# Antibody Fv variants against ThiS

This site on ThiS, a thiamine biosynthesis protein from Bacillaceae, mixes hydrophobic side chains with acidic and basic ones across strands, loops and a short helix. A binder has to cover the nonpolar surface while compensating any polar groups that it removes from water. All structures and binding effects described here were predicted by computation, and none was measured.

Target sequence: MEVKINGQLVTVPDNVMTIDDLVHHFKLKNRTVMVEHNHIILRTNEHEKVTVANGDTIELVQFVGGG

Starting design: VH: EVQLVQSGAEVKKPGSSVKVSCKASGGLHDDSGISWVRQAPGQGLEWMGVILHVLGRTNYAQKFQGRVTITADESTSTAYMELSSLRSEDTAVYYCARLDIPYGAIDSWGQGTLVTVSS VL: NFMLTQPHSVSESPGKTVTISCTRSSGSIGSIPVQWYQQRPGSAPTTVIYENSKRPSGVPDRFSGSIDSSSNSASLTISGLKTEDEADYYCQSFLGFSSIMVFGGGTKLTVL

The predicted pose of the binder on its target:
């Protein structure tokens, strides 16, 4: 499926079903990633509950925790 | 321990704008957002919106869409809320609050800023 | 969207226990976390419960939060009431998995 990630169109495997799957696909840790899904800022504990669909717009940033 | 310190009280005329600042001692954290909540006299808490500076993104309550702008300046550790086209109904105490995005908890509240809109 | 409904006021005597309800109009109360805030007159709110039942550091254990799925409500329970507990109390939750907040209408607690 195709999704727009940080302004770029990206093809992801069909087994990517959630935001959590997407974060793992990029080899990132969910608790270090902030996500806006279709213009809605997500709470990071909810990534595995949010479905990714073809044509979605996603902003994500990995942050370095201070403590 | 983080403190949120807001700018002082303001008196405004109808049709004008107000910009309230909120400085986070200890800095803006990458895993937190600054939420804005207002309270009209004798009324309850009303959510206005949130900024998550690490994404550079905002979400606004539908009621305020088009009149509110929330911004953050990471270099000064300060968030701002600007409300335009003020009406008497906008008379309220405006609070900033730090939202811990991972857990969805407010861990700090500003002291509040009274904005009075009168002719 | 949904609403959180609280009683307008409750009262109880010092040393007793009070429970403040927060009923969710649509969607399951237990699927999205509930927070509780205390606001004393003339002061900013402070968080007393987050994630349904957790207390921030410094909040006494006589404050507790719970969920009742059968009534689709959250509750704040304050035992051993003190005169300093006289305040307005607000529940709050989120719209789905977002950071969009919804507040209850607030409950005025009087300690007689």

Residues are numbered sequentially along each chain, not by an antibody scheme. Each trial edited the working design, meaning the best variant up to that point.

Trial 1. Light-chain Phe97 to Tyr changed a CDR-L3 residue that lay against target Glu46, Lys49 and Val50 and shared a backbone hydrogen bond with Arg43. The edit was predicted to help binding and was kept. Tyrosine made the same contacts, so they did not explain the gain, although a hydroxyl may suit these charged neighbours.

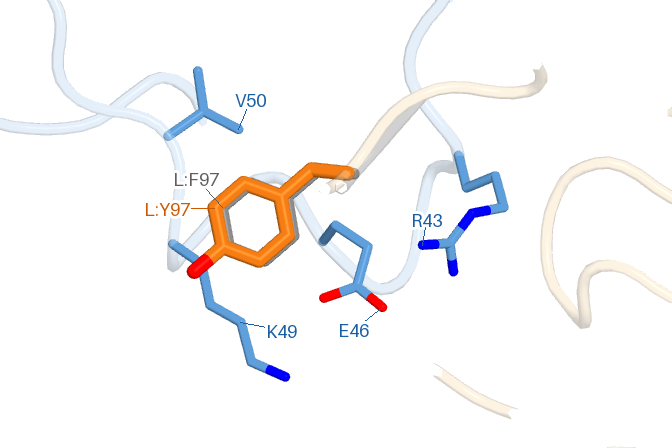
Light-chain Phe97 (gray) to Tyr (orange), with target Arg43, Glu46, Lys49 and Val50 (blue). These views use one predicted model apiece and draw its polar contacts as dashes; the discussion ignores those that don't recur across predictions.

Trial 2. Heavy-chain Pro102 to Tyr changed a CDR-H3 residue whose backbone hydrogen-bonded to target Asn45. Predicted affinity sank far below that of the working design, and proline stayed. No reliable complex emerged. In this background, the loop may have needed proline's rigidity or lacked room for a large ring.

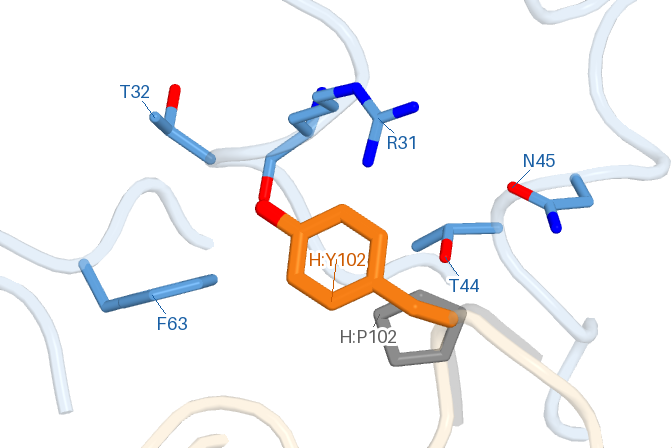
Heavy-chain Pro102 to Tyr, overlaid on the earlier pose, with target Arg31, Thr44 and Asn45.

Trial 3. Heavy-chain Arg57 to Tyr replaced a CDR-H2 residue that touched target Ile41 and formed salt bridges with Glu36 and Glu59. The computed effect was strongly unfavorable, and arginine stayed. The variant could not be placed with confidence, plausibly because a neutral ring cannot balance the carboxylates.

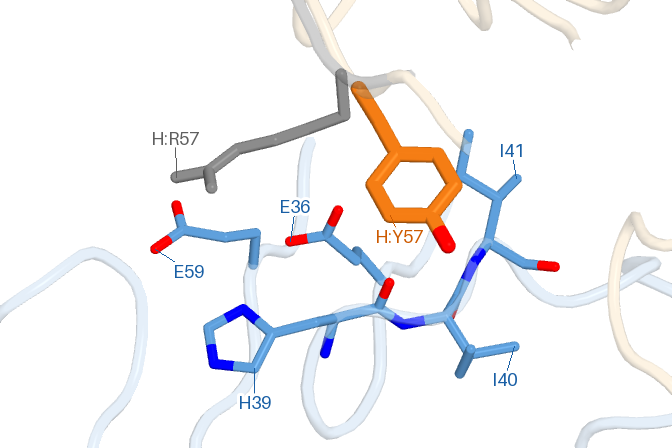
Heavy-chain Arg57 to Tyr, overlaid on the earlier pose, with target Glu36, Ile41 and Glu59.

Trial 4. Heavy-chain Leu52 to Met altered a CDR-H2 contact with target Met34 and Ile41. Modelled engagement faded sharply, and the edit was dropped. The bound arrangement was uncertain, but this hydrophobic patch may prefer compact, branched leucine to a longer, more flexible chain.

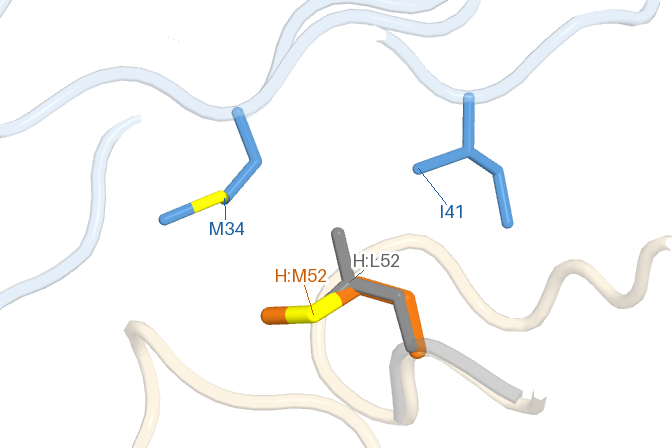
Heavy-chain Leu52 to Met, with target Met34 and Ile41.

Trial 5. Light-chain Ser98 to Ile changed a CDR-L3 residue whose backbone hydrogen-bonded to target Arg43. Introducing it greatly lowered predicted affinity, so serine stayed. No dependable structure resulted. A bulky, beta-branched side chain may have distorted the loop that presents this backbone.

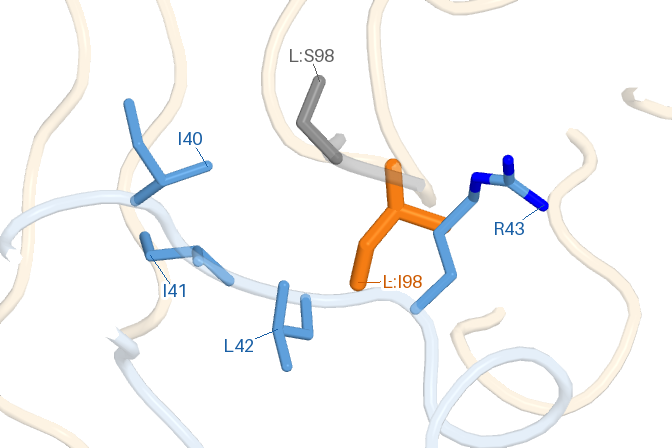
Light-chain Ser98 to Ile, overlaid on the earlier pose, with target Ile40 through Arg43.

Trial 6. Light-chain Tyr97 to Asn replaced the ring resting on target Glu46, Lys49 and Val50. The edit loosened the modelled grip and was dropped. Asparagine kept the backbone bond to Arg43 but lost Lys49, probably because it is shorter. Added contacts from heavy-chain Leu55 to target Glu36 and Leu60 did not compensate.

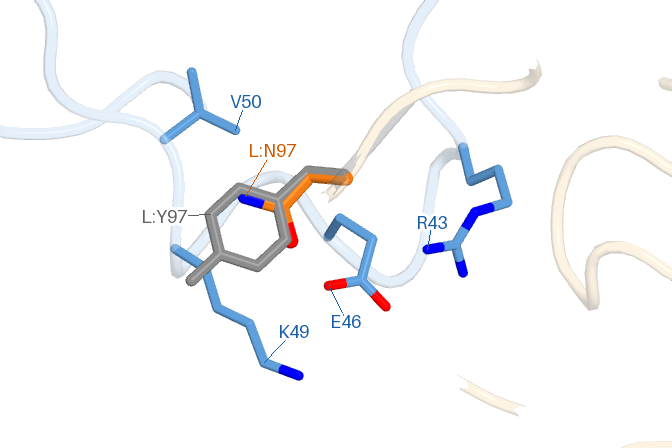
Light-chain Tyr97 to Asn, with target Arg43, Glu46, Lys49 and Val50.

Trial 7. Heavy-chain Tyr103 to Val came with light-chain Ser99 to Ala. The CDR-H3 tyrosine only grazed target Asn45, while the CDR-L3 serine bonded to the backbone of target Ile41 through both its backbone and its hydroxyl. The pair was predicted to help binding, and both edits were kept. Valine made no stable target contact. Alanine retained the backbone bond and lay against Ile41, which may suit a methyl group, but this trial could not separate the two effects.

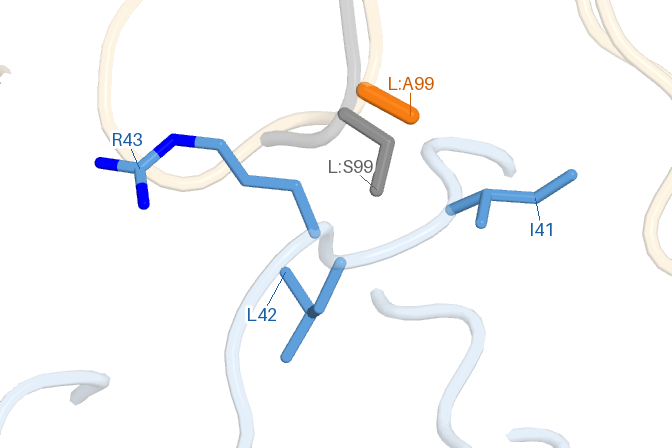
Light-chain Ser99 to Ala, with target Ile41, Leu42 and Arg43.

Trial 8. Light-chain Tyr97 to Ile came with light-chain Ala99 to Ser. The tyrosine now touched target Thr44, Lys49 and Val50, and the alanine touched Ile41. Expected affinity fell far below that of the working design, and neither edit was kept. With no trustworthy complex, lost ring packing and added polarity beside Ile41 both remained possible causes.

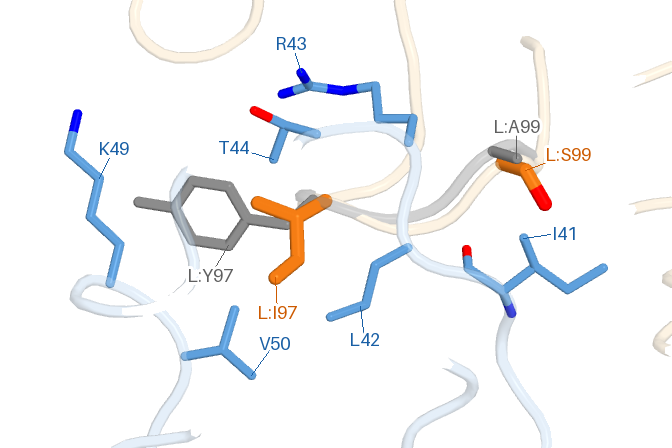
Light-chain Tyr97 to Ile and Ala99 to Ser, overlaid on the earlier pose, with target Ile41, Thr44, Lys49 and Val50.

Trial 9. Light-chain Tyr97 to Leu replaced the ring beside target Thr44, Lys49 and Val50 with an aliphatic group. The computed effect was unfavorable, and tyrosine stayed. Leucine kept the Arg43 backbone bond and touched Thr44 and Lys49 but lost Val50, suggesting that it covered this surface less well than a flat ring.

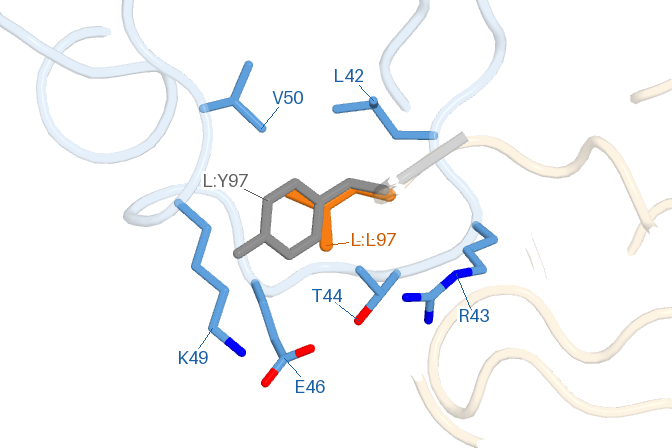
Light-chain Tyr97 to Leu, with target Arg43, Thr44, Lys49 and Val50.

Trial 10. Light-chain Tyr97 to Phe removed the hydroxyl from the ring touching target Thr44, Lys49 and Val50. Predicted engagement remained about steady, and the working design kept tyrosine. All the contacts persisted. In this background, the ring seemed to matter more than its hydroxyl.

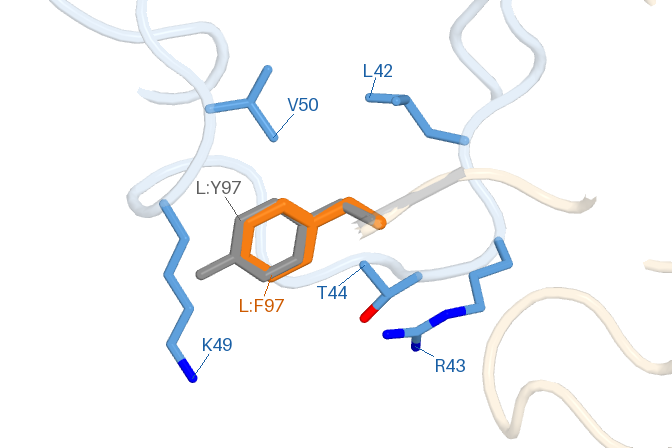
Light-chain Tyr97 to Phe, with target Arg43, Thr44, Lys49 and Val50.

Trial 11. Light-chain Tyr97 to Asp put a short acid where the ring met target Thr44, Lys49 and Val50. Introducing it lowered computed affinity steeply, and it was dropped. No convincing placement emerged. Beyond losing the ring, the variant may have paid for partly burying a charge near target Glu46.

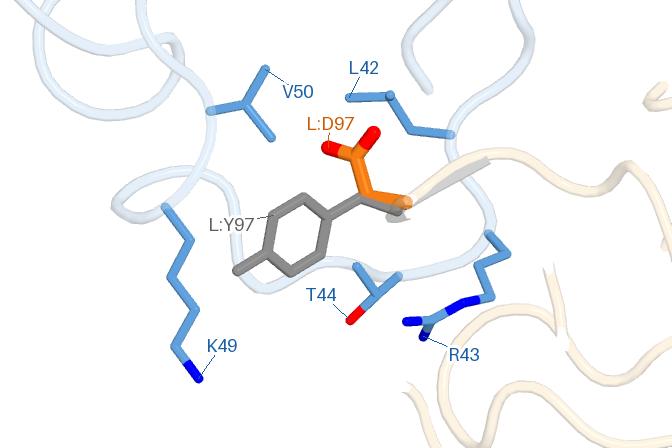
Light-chain Tyr97 to Asp, overlaid on the earlier pose, with target Thr44, Lys49 and Val50.

Trial 12. Light-chain Phe94 to Asp replaced a CDR-L3 ring lying against target Arg43. The edit greatly loosened the predicted grip, so phenylalanine stayed. The bound geometry was unresolved. Aspartate can pair with arginine, but it may have been too short here, and it offers no aromatic face.

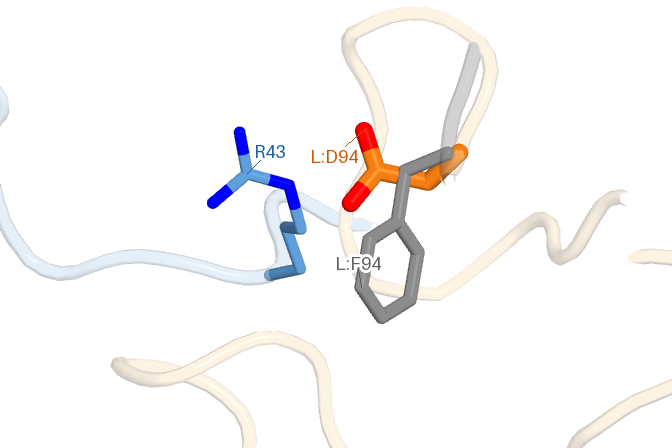
Light-chain Phe94 to Asp, overlaid on the earlier pose, with target Arg43.

Trial 13. Heavy-chain Arg57 to Tyr was repeated on the updated working design, where arginine still touched target Ile41 and paired with Glu36 and Glu59. It was predicted to hurt binding severely and was dropped. Again no reliable complex formed, consistent with a continuing need for the salt bridges.

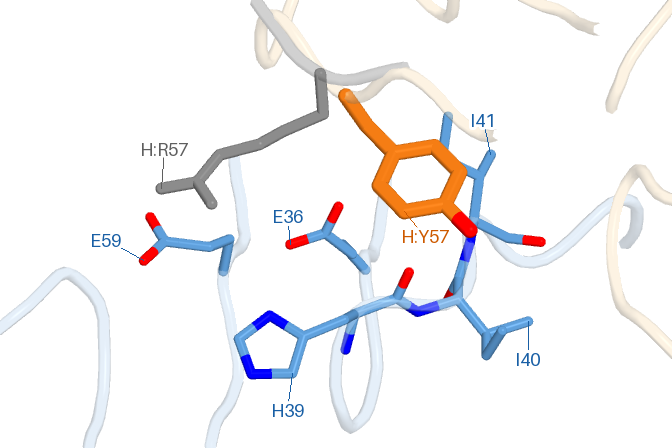
Heavy-chain Arg57 to Tyr, overlaid on the earlier pose, with target Glu36, Ile41 and Glu59.

Trial 14. Light-chain Tyr97 to Val put a small branched residue where the ring touched target Thr44, Lys49 and Val50. Modelled affinity sank below that of the working design, and tyrosine stayed. Valine kept the Arg43 backbone bond and touched Glu46, Lys49 and Val50. These similar contacts did not explain the loss, though valine presumably buried less surface.

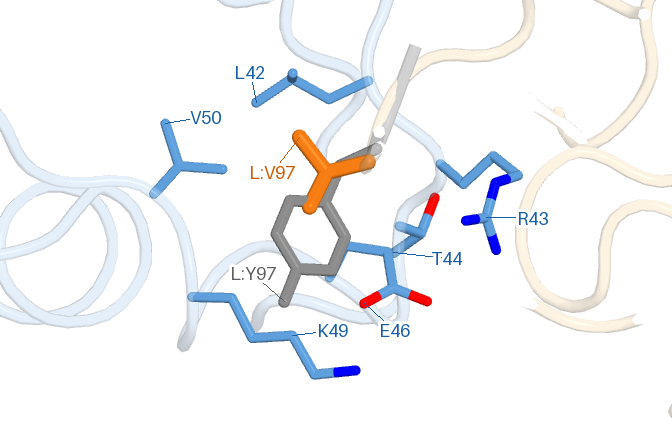
Light-chain Tyr97 to Val, with target Arg43, Glu46, Lys49 and Val50.

Trial 15. Heavy-chain Pro102 to Tyr was repeated, now alongside heavy-chain Val103 and light-chain Ala99. Here proline only brushed target Arg43, Thr44 and Asn45. The predicted effect was favorable, and the edit was kept. Tyrosine lay against target Arg31, Thr44 and Asn45, hydrogen-bonded to Arg31, and bonded through its backbone to Asn45. Heavy-chain Val54 also reached target Val61. The ring probably filled a loosely covered area, and the contrast with trial 2 implied that this depended on one or both edits from trial 7.

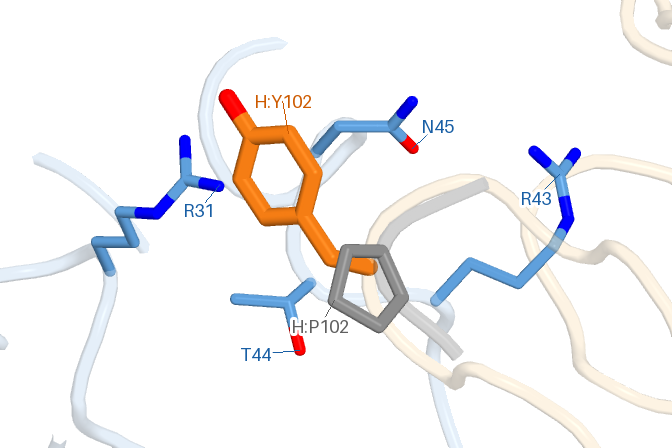
Heavy-chain Pro102 to Tyr, with target Arg31, Arg43, Thr44 and Asn45.

Trial 16. Heavy-chain Val103 to Tyr restored the starting residue at a position that scarcely reached target Asn45. Modelled engagement intensified, and the edit was kept. Tyrosine only skimmed target Arg31 and Asn45, and heavy-chain Ile101 lost contact with target Met34, so the contacts did not explain the gain. This variant differed from that of trial 2 only by light-chain Ala99, which suggested that the alanine allowed heavy-chain Tyr102 to be accommodated.

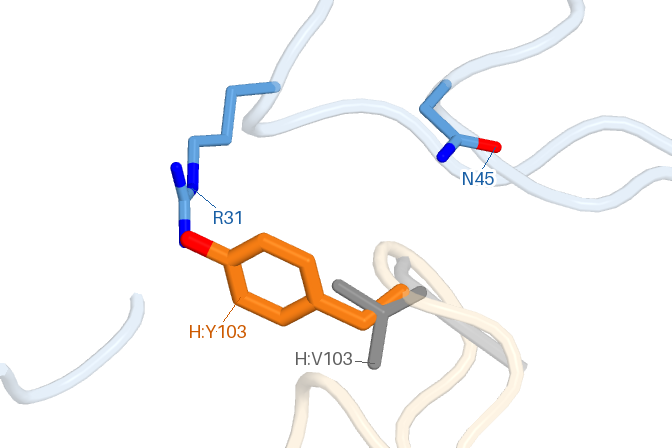
Heavy-chain Val103 to Tyr, with target Arg31 and Asn45.

Trial 17. Light-chain Tyr97 to Asp was repeated with the ring now against target Glu46, Lys49 and Val50. Introducing it sharply lowered expected affinity, and tyrosine stayed. The complex was again uncertain. Since similarly sized asparagine had cost less in an earlier background, the negative charge probably added to the penalty.

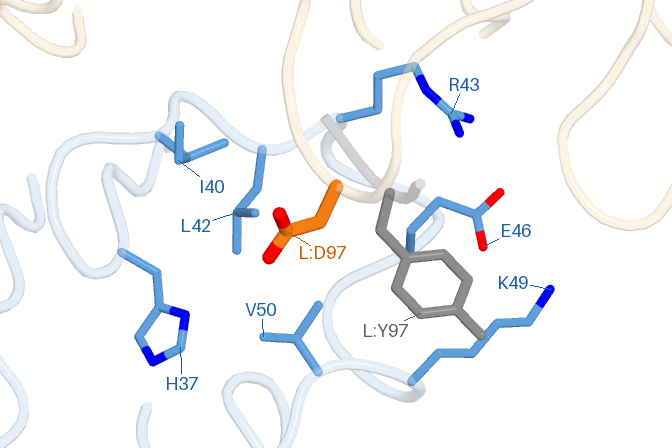
Light-chain Tyr97 to Asp, overlaid on the earlier pose, with target Glu46, Lys49 and Val50.

Trial 18. Heavy-chain Arg57 to Gln put a neutral amide where arginine met target Glu36, Ile41 and Glu59. The edit greatly loosened the computed grip and was dropped. Glutamine lost those contacts and instead hydrogen-bonded to the backbone of target Gln62. Polarity alone apparently could not replace arginine's charge and reach.

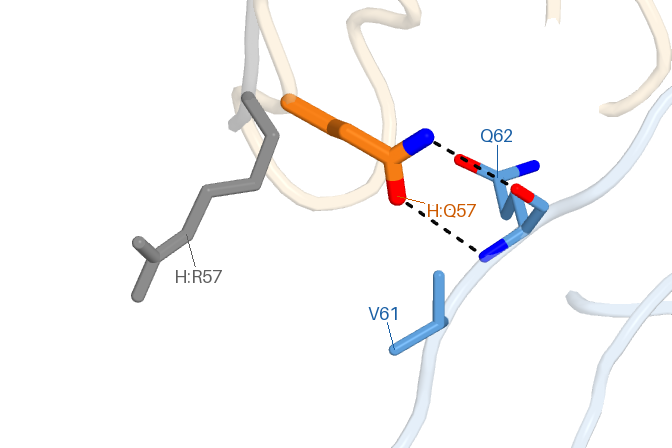
Heavy-chain Arg57 to Gln, with the old binder overlaid on the new pose beside target Val61 and Gln62.

The best design overall came from trial 16. It carried light-chain Phe97 to Tyr, light-chain Ser99 to Ala and heavy-chain Pro102 to Tyr. It was predicted to bind far better than the start, with a confidently modelled interface.

Final design: VH: EVQLVQSGAEVKKPGSSVKVSCKASGGLHDDSGISWVRQAPGQGLEWMGVILHVLGRTNYAQKFQGRVTITADESTSTAYMELSSLRSEDTAVYYCARLDIYYGAIDSWGQGTLVTVSS VL: NFMLTQPHSVSESPGKTVTISCTRSSGSIGSIPVQWYQQRPGSAPTTVIYENSKRPSGVPDRFSGSIDSSSNSASLTISGLKTEDEADYYCQSFLGYSAIMVFGGGTKLTVL

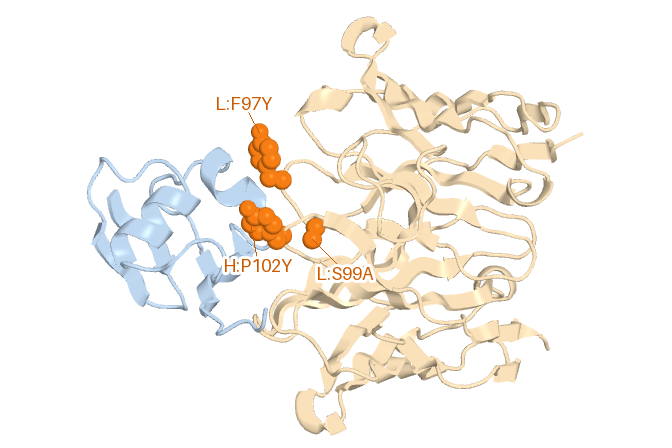
The final complex, with the target pale blue, the binder pale orange and side chains that differ from the start as orange spheres.

Along the target's strands, the predictions favored heavy-chain Arg57 against target Glu36 and Glu59, and branched, hydrophobic heavy-chain Leu52 against target Met34 and neighbouring Ile41. Tyrosine or glutamine at the first position and methionine at the second were strongly disfavored.

At the target's loop and helix, they favored CDR-L3 backbone bonds to Ile41 and Arg43, with aromatic rings at light-chain 94 and 97 and small residues at light-chain 98 and 99, serine and alanine respectively. Heavy-chain Tyr102 against target Arg31, Thr44 and Asn45 was favored only in designs with light-chain Ala99, and tyrosine was then preferred to valine at heavy-chain 103. On the light chain, the predictions argued against aspartate at either aromatic position, nonaromatic residues at 97 and bulky isoleucine at 98.